# Nanobody mutations against a large polyvalent protein-associated domain

An asparagine on one of the target's helices stood out in a site otherwise rich in aspartate and glutamate. The target was a large polyvalent protein-associated domain-containing protein from the Terrabacteria group.

Target sequence: MLTNEIVLKVFSDYLNRDTDFEVVLTSRGYTVMGFDNHRQDWNTVDYCPTPEALRDSLLNAYESFRELEITGGDRDLTEKEEAQIIEEQNALTALCEKEAAKCSS

Starting nanobody: QVQLVETGGGLVQPGGSLRLSCAASGFNVGFNRIGWARQVPGKGLEWVSRISVYGIIRYQDSVKGRFTISRDNAKSTVYLQMNSLKPEDTAVYYCAKKTVIDNLIQYLWGQGTQVTVSS

In silico complex, binder last:
């Protein structure tokens, strides 16, 4: 069964690299917060009431982080680069499934 | 349920304007990369504009300066304002996001809205 702890473990390397997203526990559950470097404030909040919602939120954040790493923010991704990010997202999703399956046995 | 529903298409003369709306439900529109794509007759599917989780906006070169993407998180809606429309903008317009479907990242599309630019 997928848990928040599994999701956080799977995404830990990404979270250590991306200083613009944080995961916090709030009164509304696990919450992903995005920092807007232009405005210099935390202006994006995503409440994640389930481990699947947390995984999906972090997949979205990961996508945007990788796009920025690859393009520098000054061009669009190529089709090959888009496919690469999808493969990376699929690998993270598969690792969540693999870890969740260990807890079921 | 996660859904995207496009509205606002129609028939318009060259030089005219339309505003497309993408009503989102079941997810946080502010925490997703959302894009507009179009199916141009005879040319296949092409990306038009995207807005990222970071708020970074991109446009295809052929629409830059004429189209504006925006997002209203309170209304859970993404807009595409299309000005100075040309016959080559005729297409079915879809809004789209990536999501996990059957444990794989796949695009979720709306039903599309037809834009026809002709005299």
């Amino acid at each position: 069964m997928l848990t928040n702890e599994i999701v956080l473990k799977v995404f830990s390397d990404y979270l250590n690299r991306d200083t613009d997203f944080e995961v916090v526990l709030t009164s509304r559950g696990y919450t992903v917060m995005g920092f807007d470097n232009h405005r210099q404030d935390w202006n994006t909040v995503d409440y994640c009431p389930t481990p699947e919602a947390l995984r999906d939120s972090l997949l979205n954040a990961y996508e945007s982080f990788r796009e920025l790493e690859i393009t520098g923010g000054d061009r669009d991704l190529t089709e090959k680069e888009e496919a690469q990010i999808i493969e990376e997202q699929n690998a993270l999703t598969a690792l969540c499934e693999k870890e969740a399956a260990k807890c079921s046995s | 349920q996660v859904q995207l529903v496009e509205t606002g298409g129609g028939l318009v003369q060259p030089g005219g304007s339309l505003r497309l709306s993408c009503a989102a439900s079941g997810f946080n529109v502010g925490f997703n990369r959302i894009g507009w794509a179009r199916q141009v007759p005879g040319k296949g599917l092409e990306w038009v504009s995207r807005i990222s989780v970071y708020g970074i906006i991109r446009y295809q070169d052929s629409v830059k300066g004429r189209f504006t993407i925006s997002r209203d998180n309170a209304k859970s809606t993404v807009y595409l304002q299309m000005n100075s429309l040309k016959p080559e903008d005729t297409a079915v317009y879809y809004c789209a996001k990536k999501t996990v479907i059957d444990n794989l990242i796949q695009y979720l599309w709306g039903q599309g809205t037809q834009v026809t630019v002709s005299s």

All structures and outcomes were computed, not measured, with each effect judged from a predicted interface. Numbering is sequential along each chain, and every mutation was made in the binder.

## 1. F to N at position 31

In CDR1, F31 lay against target F21, V32, T44 and D46, its backbone hydrogen-bonded to N60. With asparagine the modelled interface was essentially unchanged, and the starting design remained the current lead. N31 touched target V45 and took over binder N28's hydrogen bond to target D46, perhaps an even trade overall.

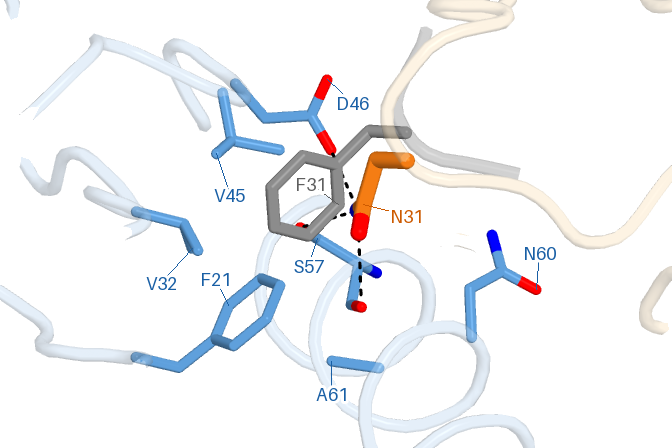
F (gray) to N (orange) at position 31, with target residues including F21, V45 and D46 in blue. In every panel, a dashed line is a polar contact in that particular model; the discussion ignores those that don't recur across predictions.

## 2. N to L at position 32

N32, also in CDR1, hydrogen-bonded to target N60. The modelled interface deteriorated sharply with leucine, so asparagine stayed. No reliable pose emerged, although leucine's inability to form that side-chain bond was a plausible cause.

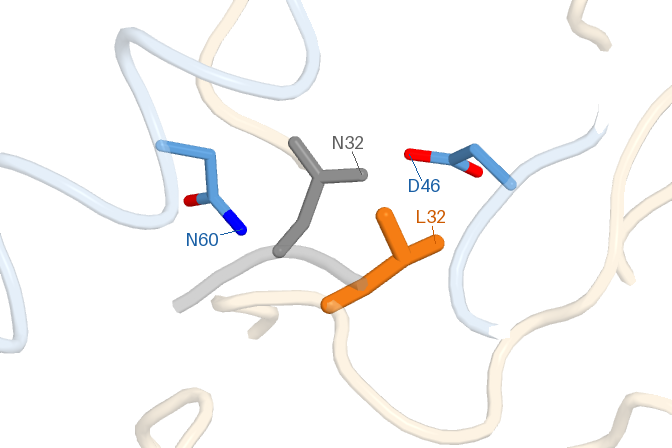
N to L at position 32, with target D46 and N60.

## 3. F to H at position 31

Histidine replaced the phenylalanine resting on target F21, V32, T44 and D46. The modelled interface improved, and this design became the current lead. H31 touched target F21, V45, N60 and A61, kept the backbone bond to N60 and added a hydrogen bond to the backbone of S57. A ring able to both pack and hydrogen-bond probably suited this partly polar patch.

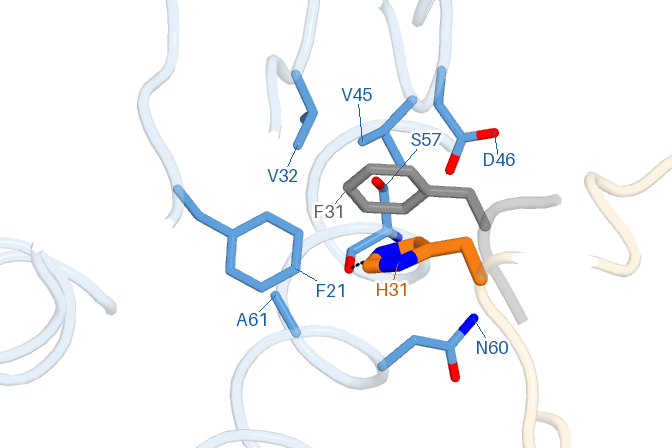
F to H at position 31, with target F21, S57 and N60.

## 4. N to F at position 103

In CDR3, N103 hydrogen-bonded to target E97. Phenylalanine caused a large deterioration in the modelled interface and was dropped. Its ring merely leaned on E97, likely leaving the carboxylate without a polar partner.

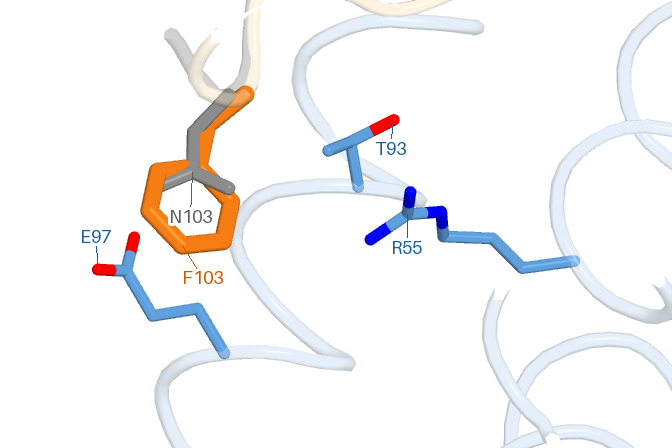
N to F at position 103, with target T93 and E97.

## 5. V to R at position 100

V100 of CDR3 rested against target R55. With arginine, the modelled interface deteriorated badly, and valine was retained. R100 formed a salt bridge with target D56 and touched T93, but repulsion from the target's nearby R55 may have outweighed both.

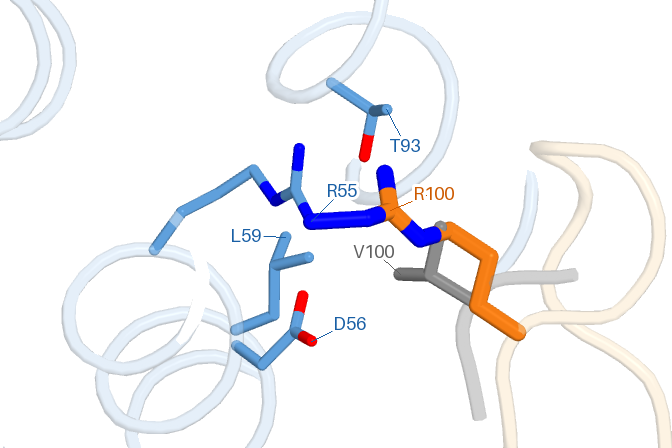
V to R at position 100, with target R55, D56 and T93.

## 6. V to Y at position 100

Tyrosine replaced the same valine beside target R55. The modelled interface deteriorated steeply, leaving the current lead in place. Y100 reached target R55, L59 and T93, so its own contacts did not explain the result. Its bulk may have shifted CDR3, since binder L104 lost contact with target N90, as it had with arginine.

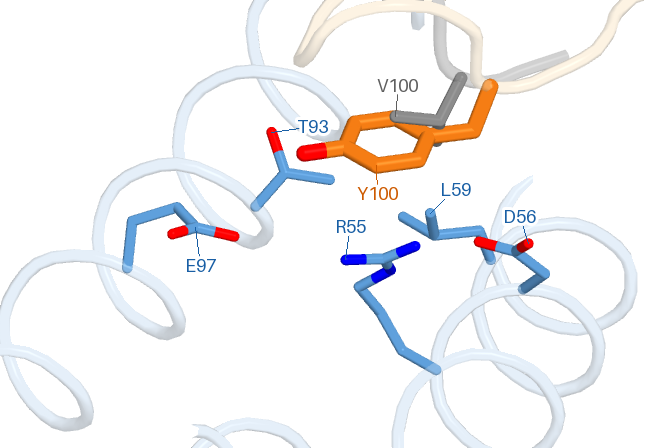
V to Y at position 100, with target R55, L59 and T93.

## 7. N to K at position 103

Lysine replaced the asparagine bonded to target E97. The modelled interface deteriorated, and N103 stayed. K103 formed a salt bridge with E97, but binder H31 lost its packing against target F21 and N60 and its bond to the S57 backbone. Accommodating the longer side chain may have disturbed CDR1's fit.

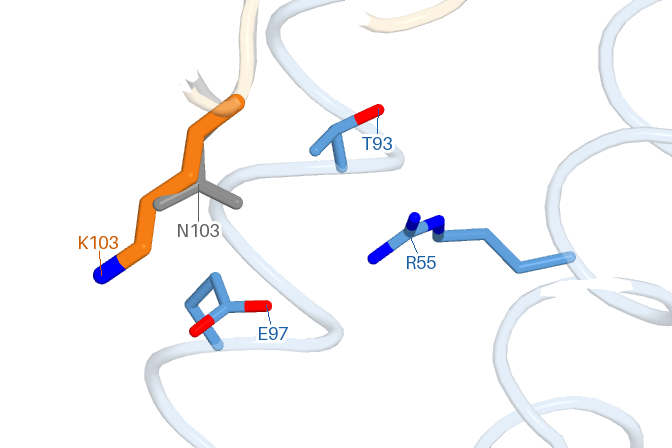
N to K at position 103, with target R55 and E97.

## 8. V to D at position 100

Aspartate put a negative charge where valine touched target R55. A severe deterioration of the modelled interface followed, and the mutation was discarded. The complex could not be placed with confidence, so repulsion from target D56 was only a possible explanation.

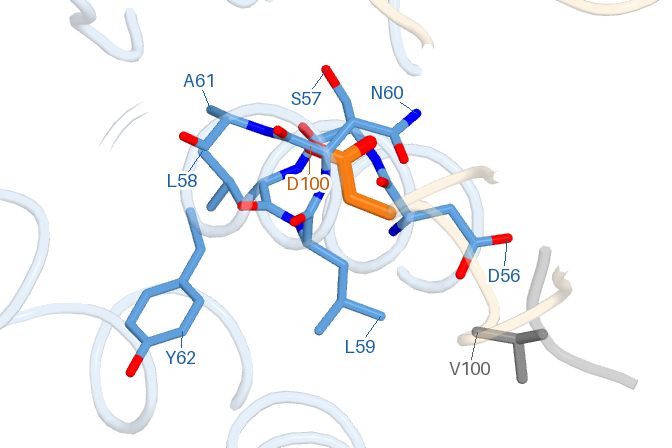
V to D at position 100, laid onto the earlier design's pose, with target D56, L59 and N60.

## 9. V to I at position 53

In the current lead, V53 of CDR2 touched target S64. Isoleucine improved the modelled interface and was carried forward with H31. I53 reached target N60 as well as S64, suggesting that its extra carbon filled space along the helix. Binder H31 also gained a hydrogen bond to the target's S57 side chain.

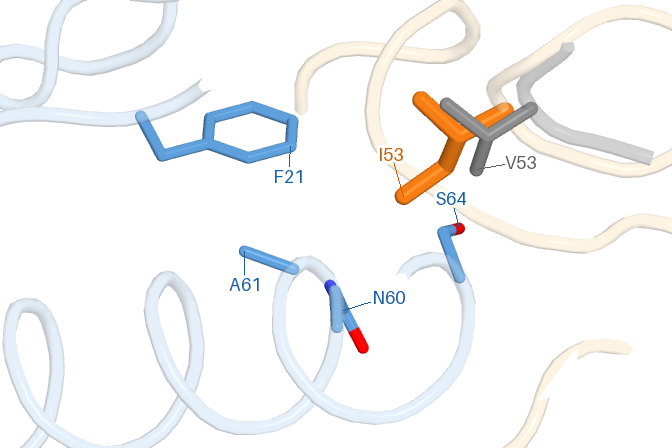
V to I at position 53, with target N60 and S64.

## 10. H to Q at position 31

H31 nestled among target F21, V45, S57, N60 and A61, hydrogen-bonding to S57 and N60. On changing to glutamine the modelled interface deteriorated, so histidine stayed. Q31 preserved those hydrogen bonds but packed only against target D46 and S57, implying that the ring's shape mattered alongside its polarity.

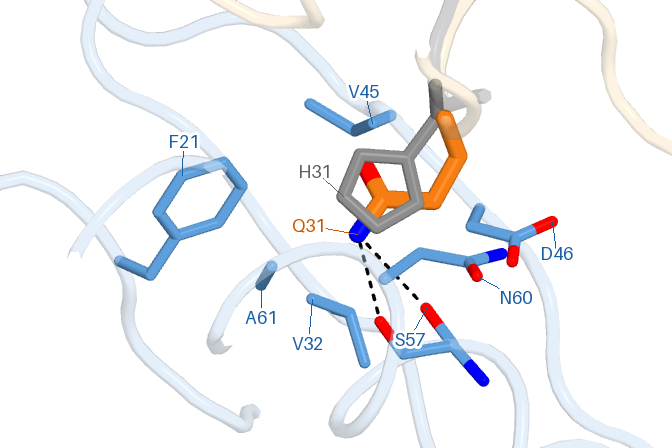
H to Q at position 31, with target F21, D46 and S57.

## 11. Y to K at position 54

Y54 in CDR2 hydrogen-bonded to target D20 and lay against D20, S64 and L68. The modelled interface improved with lysine, which joined H31 and I53 in the current lead. K54 exchanged those contacts for a salt bridge with D20, while salt bridges elsewhere rearranged. Charge pairing seemed more useful here than aromatic packing.

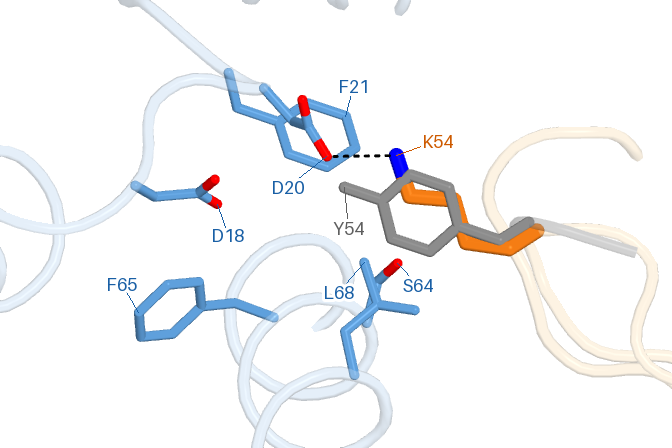
Y to K at position 54, with target D20, S64 and L68.

## 12. K to R at position 54

Arginine replaced the lysine paired with target D20. The modelled interface held steady, and lysine stayed. R54 kept the salt bridge, hydrogen-bonded to target S64 and touched L68. These additions brought no clear benefit, suggesting that the shared positive charge was what counted.

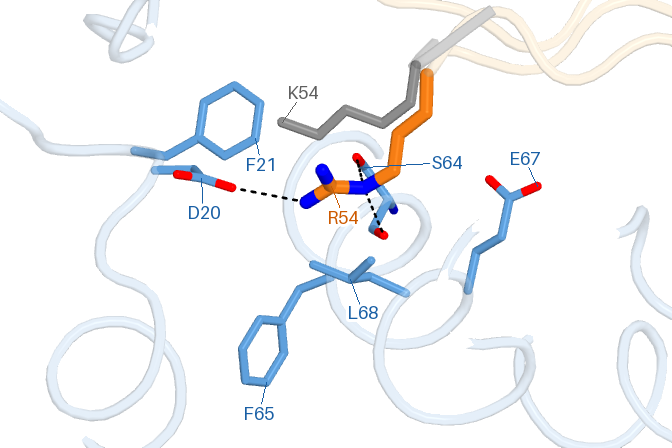
K to R at position 54, with target D20, S64 and L68.

## 13. I to V at position 53

I53 touched target N60 and S64. Restoring valine, now alongside K54, made the modelled interface deteriorate, so isoleucine was kept. Only the contact with N60 disappeared, supporting the idea that isoleucine's extra reach mattered.

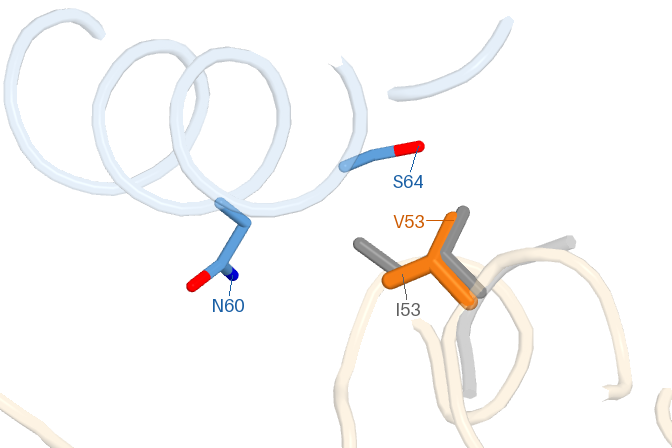
I to V at position 53, with target N60 and S64.

## 14. I to R at position 56

I56 in CDR2 sat against the target loop at G73, R75 and D76. The modelled interface deteriorated with arginine, which was not adopted. R56 hydrogen-bonded to the G73 backbone and paired with D76, but binder R33 and R50 both lost their salt bridges to that aspartate. The new charge probably competed for an occupied partner.

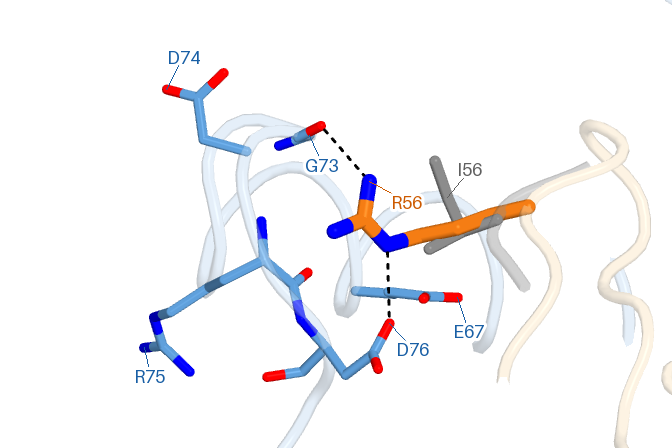
I to R at position 56, with target G73, R75 and D76.

## 15. R to K at position 50

R50 in CDR2 formed salt bridges with target D76 and E82 and hydrogen-bonded to the L77 backbone. Lysine left the modelled interface much as it was, and arginine remained. K50 kept only the E82 bridge, but binder R33 also picked up that glutamate, possibly compensating.

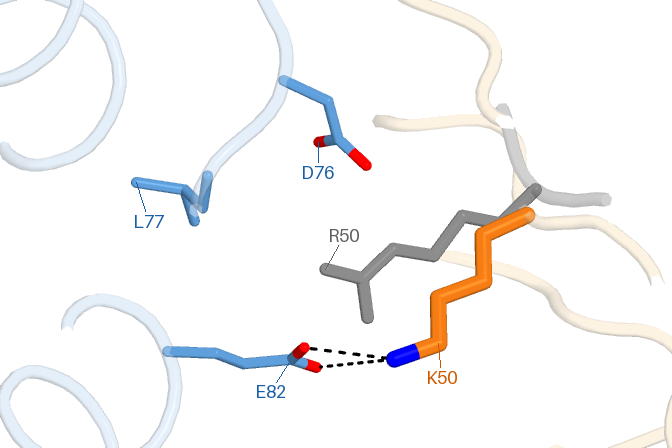
R to K at position 50, with target D76, L77 and E82.

## 16. L to K at position 104

L104 in CDR3 leaned on target N90. The modelled interface showed little change with lysine, so the current lead stood. K104 only grazed N90, suggesting that this contact contributed little.

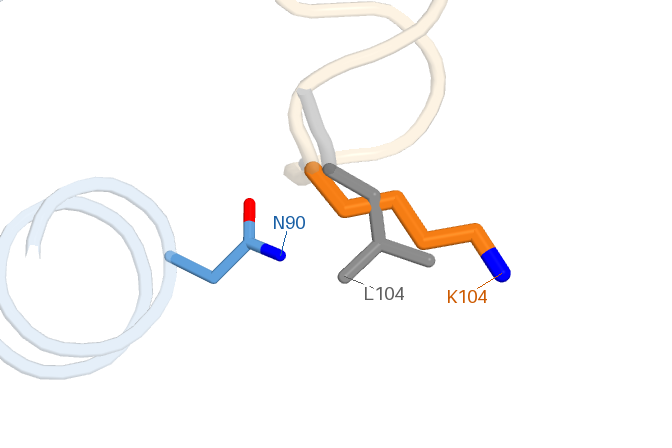
L to K at position 104, with target N90.

## What the predictions favored

The best design combined F to H at position 31, V to I at position 53 and Y to K at position 54. Its modelled interface was confidently predicted and had improved greatly over the start.

Final nanobody: QVQLVETGGGLVQPGGSLRLSCAASGFNVGHNRIGWARQVPGKGLEWVSRISIKGIIRYQDSVKGRFTISRDNAKSTVYLQMNSLKPEDTAVYYCAKKTVIDNLIQYLWGQGTQVTVSS

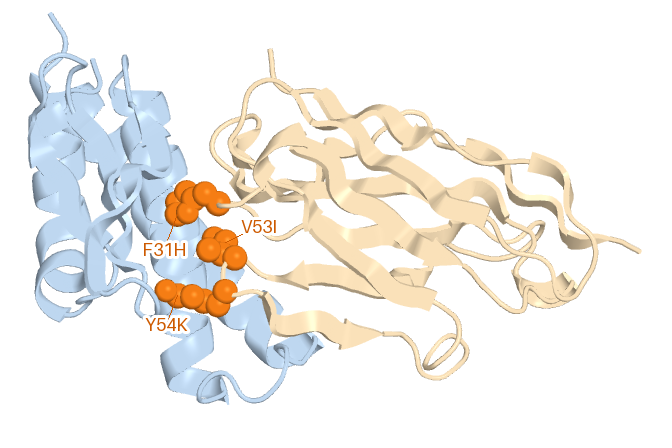
The final complex, with the target pale blue, the binder pale orange and side chains that differ from the start as orange spheres.

Around target N60, the predictions favored a polar ring at binder position 31, a hydrogen-bonding asparagine at 32 and isoleucine's reach at 53. They also preferred a positive charge at 54 facing target D20, isoleucine at 56 against the target loop, and a short, neutral amide at 103 facing target E97. Small, nonpolar valine was preferred at 100, although it made no clear contact in the final model. Positions 50 and 104 tolerated lysine.

Binder R33 and K98 paired with the target's acidic cluster of E63, E67, D76 and E82, while binder I105 lay along target I86, Q89 and N90. These positions were never mutated, so their importance was inferred from contacts alone.

The predictions disfavored hydrophobic replacements for the binder's asparagines at 32 and 103, and bulk or charge at 100. Despite the acidic surface, added positive charge fared poorly at 56, 100 and 103, where each new salt bridge came with lost contacts elsewhere.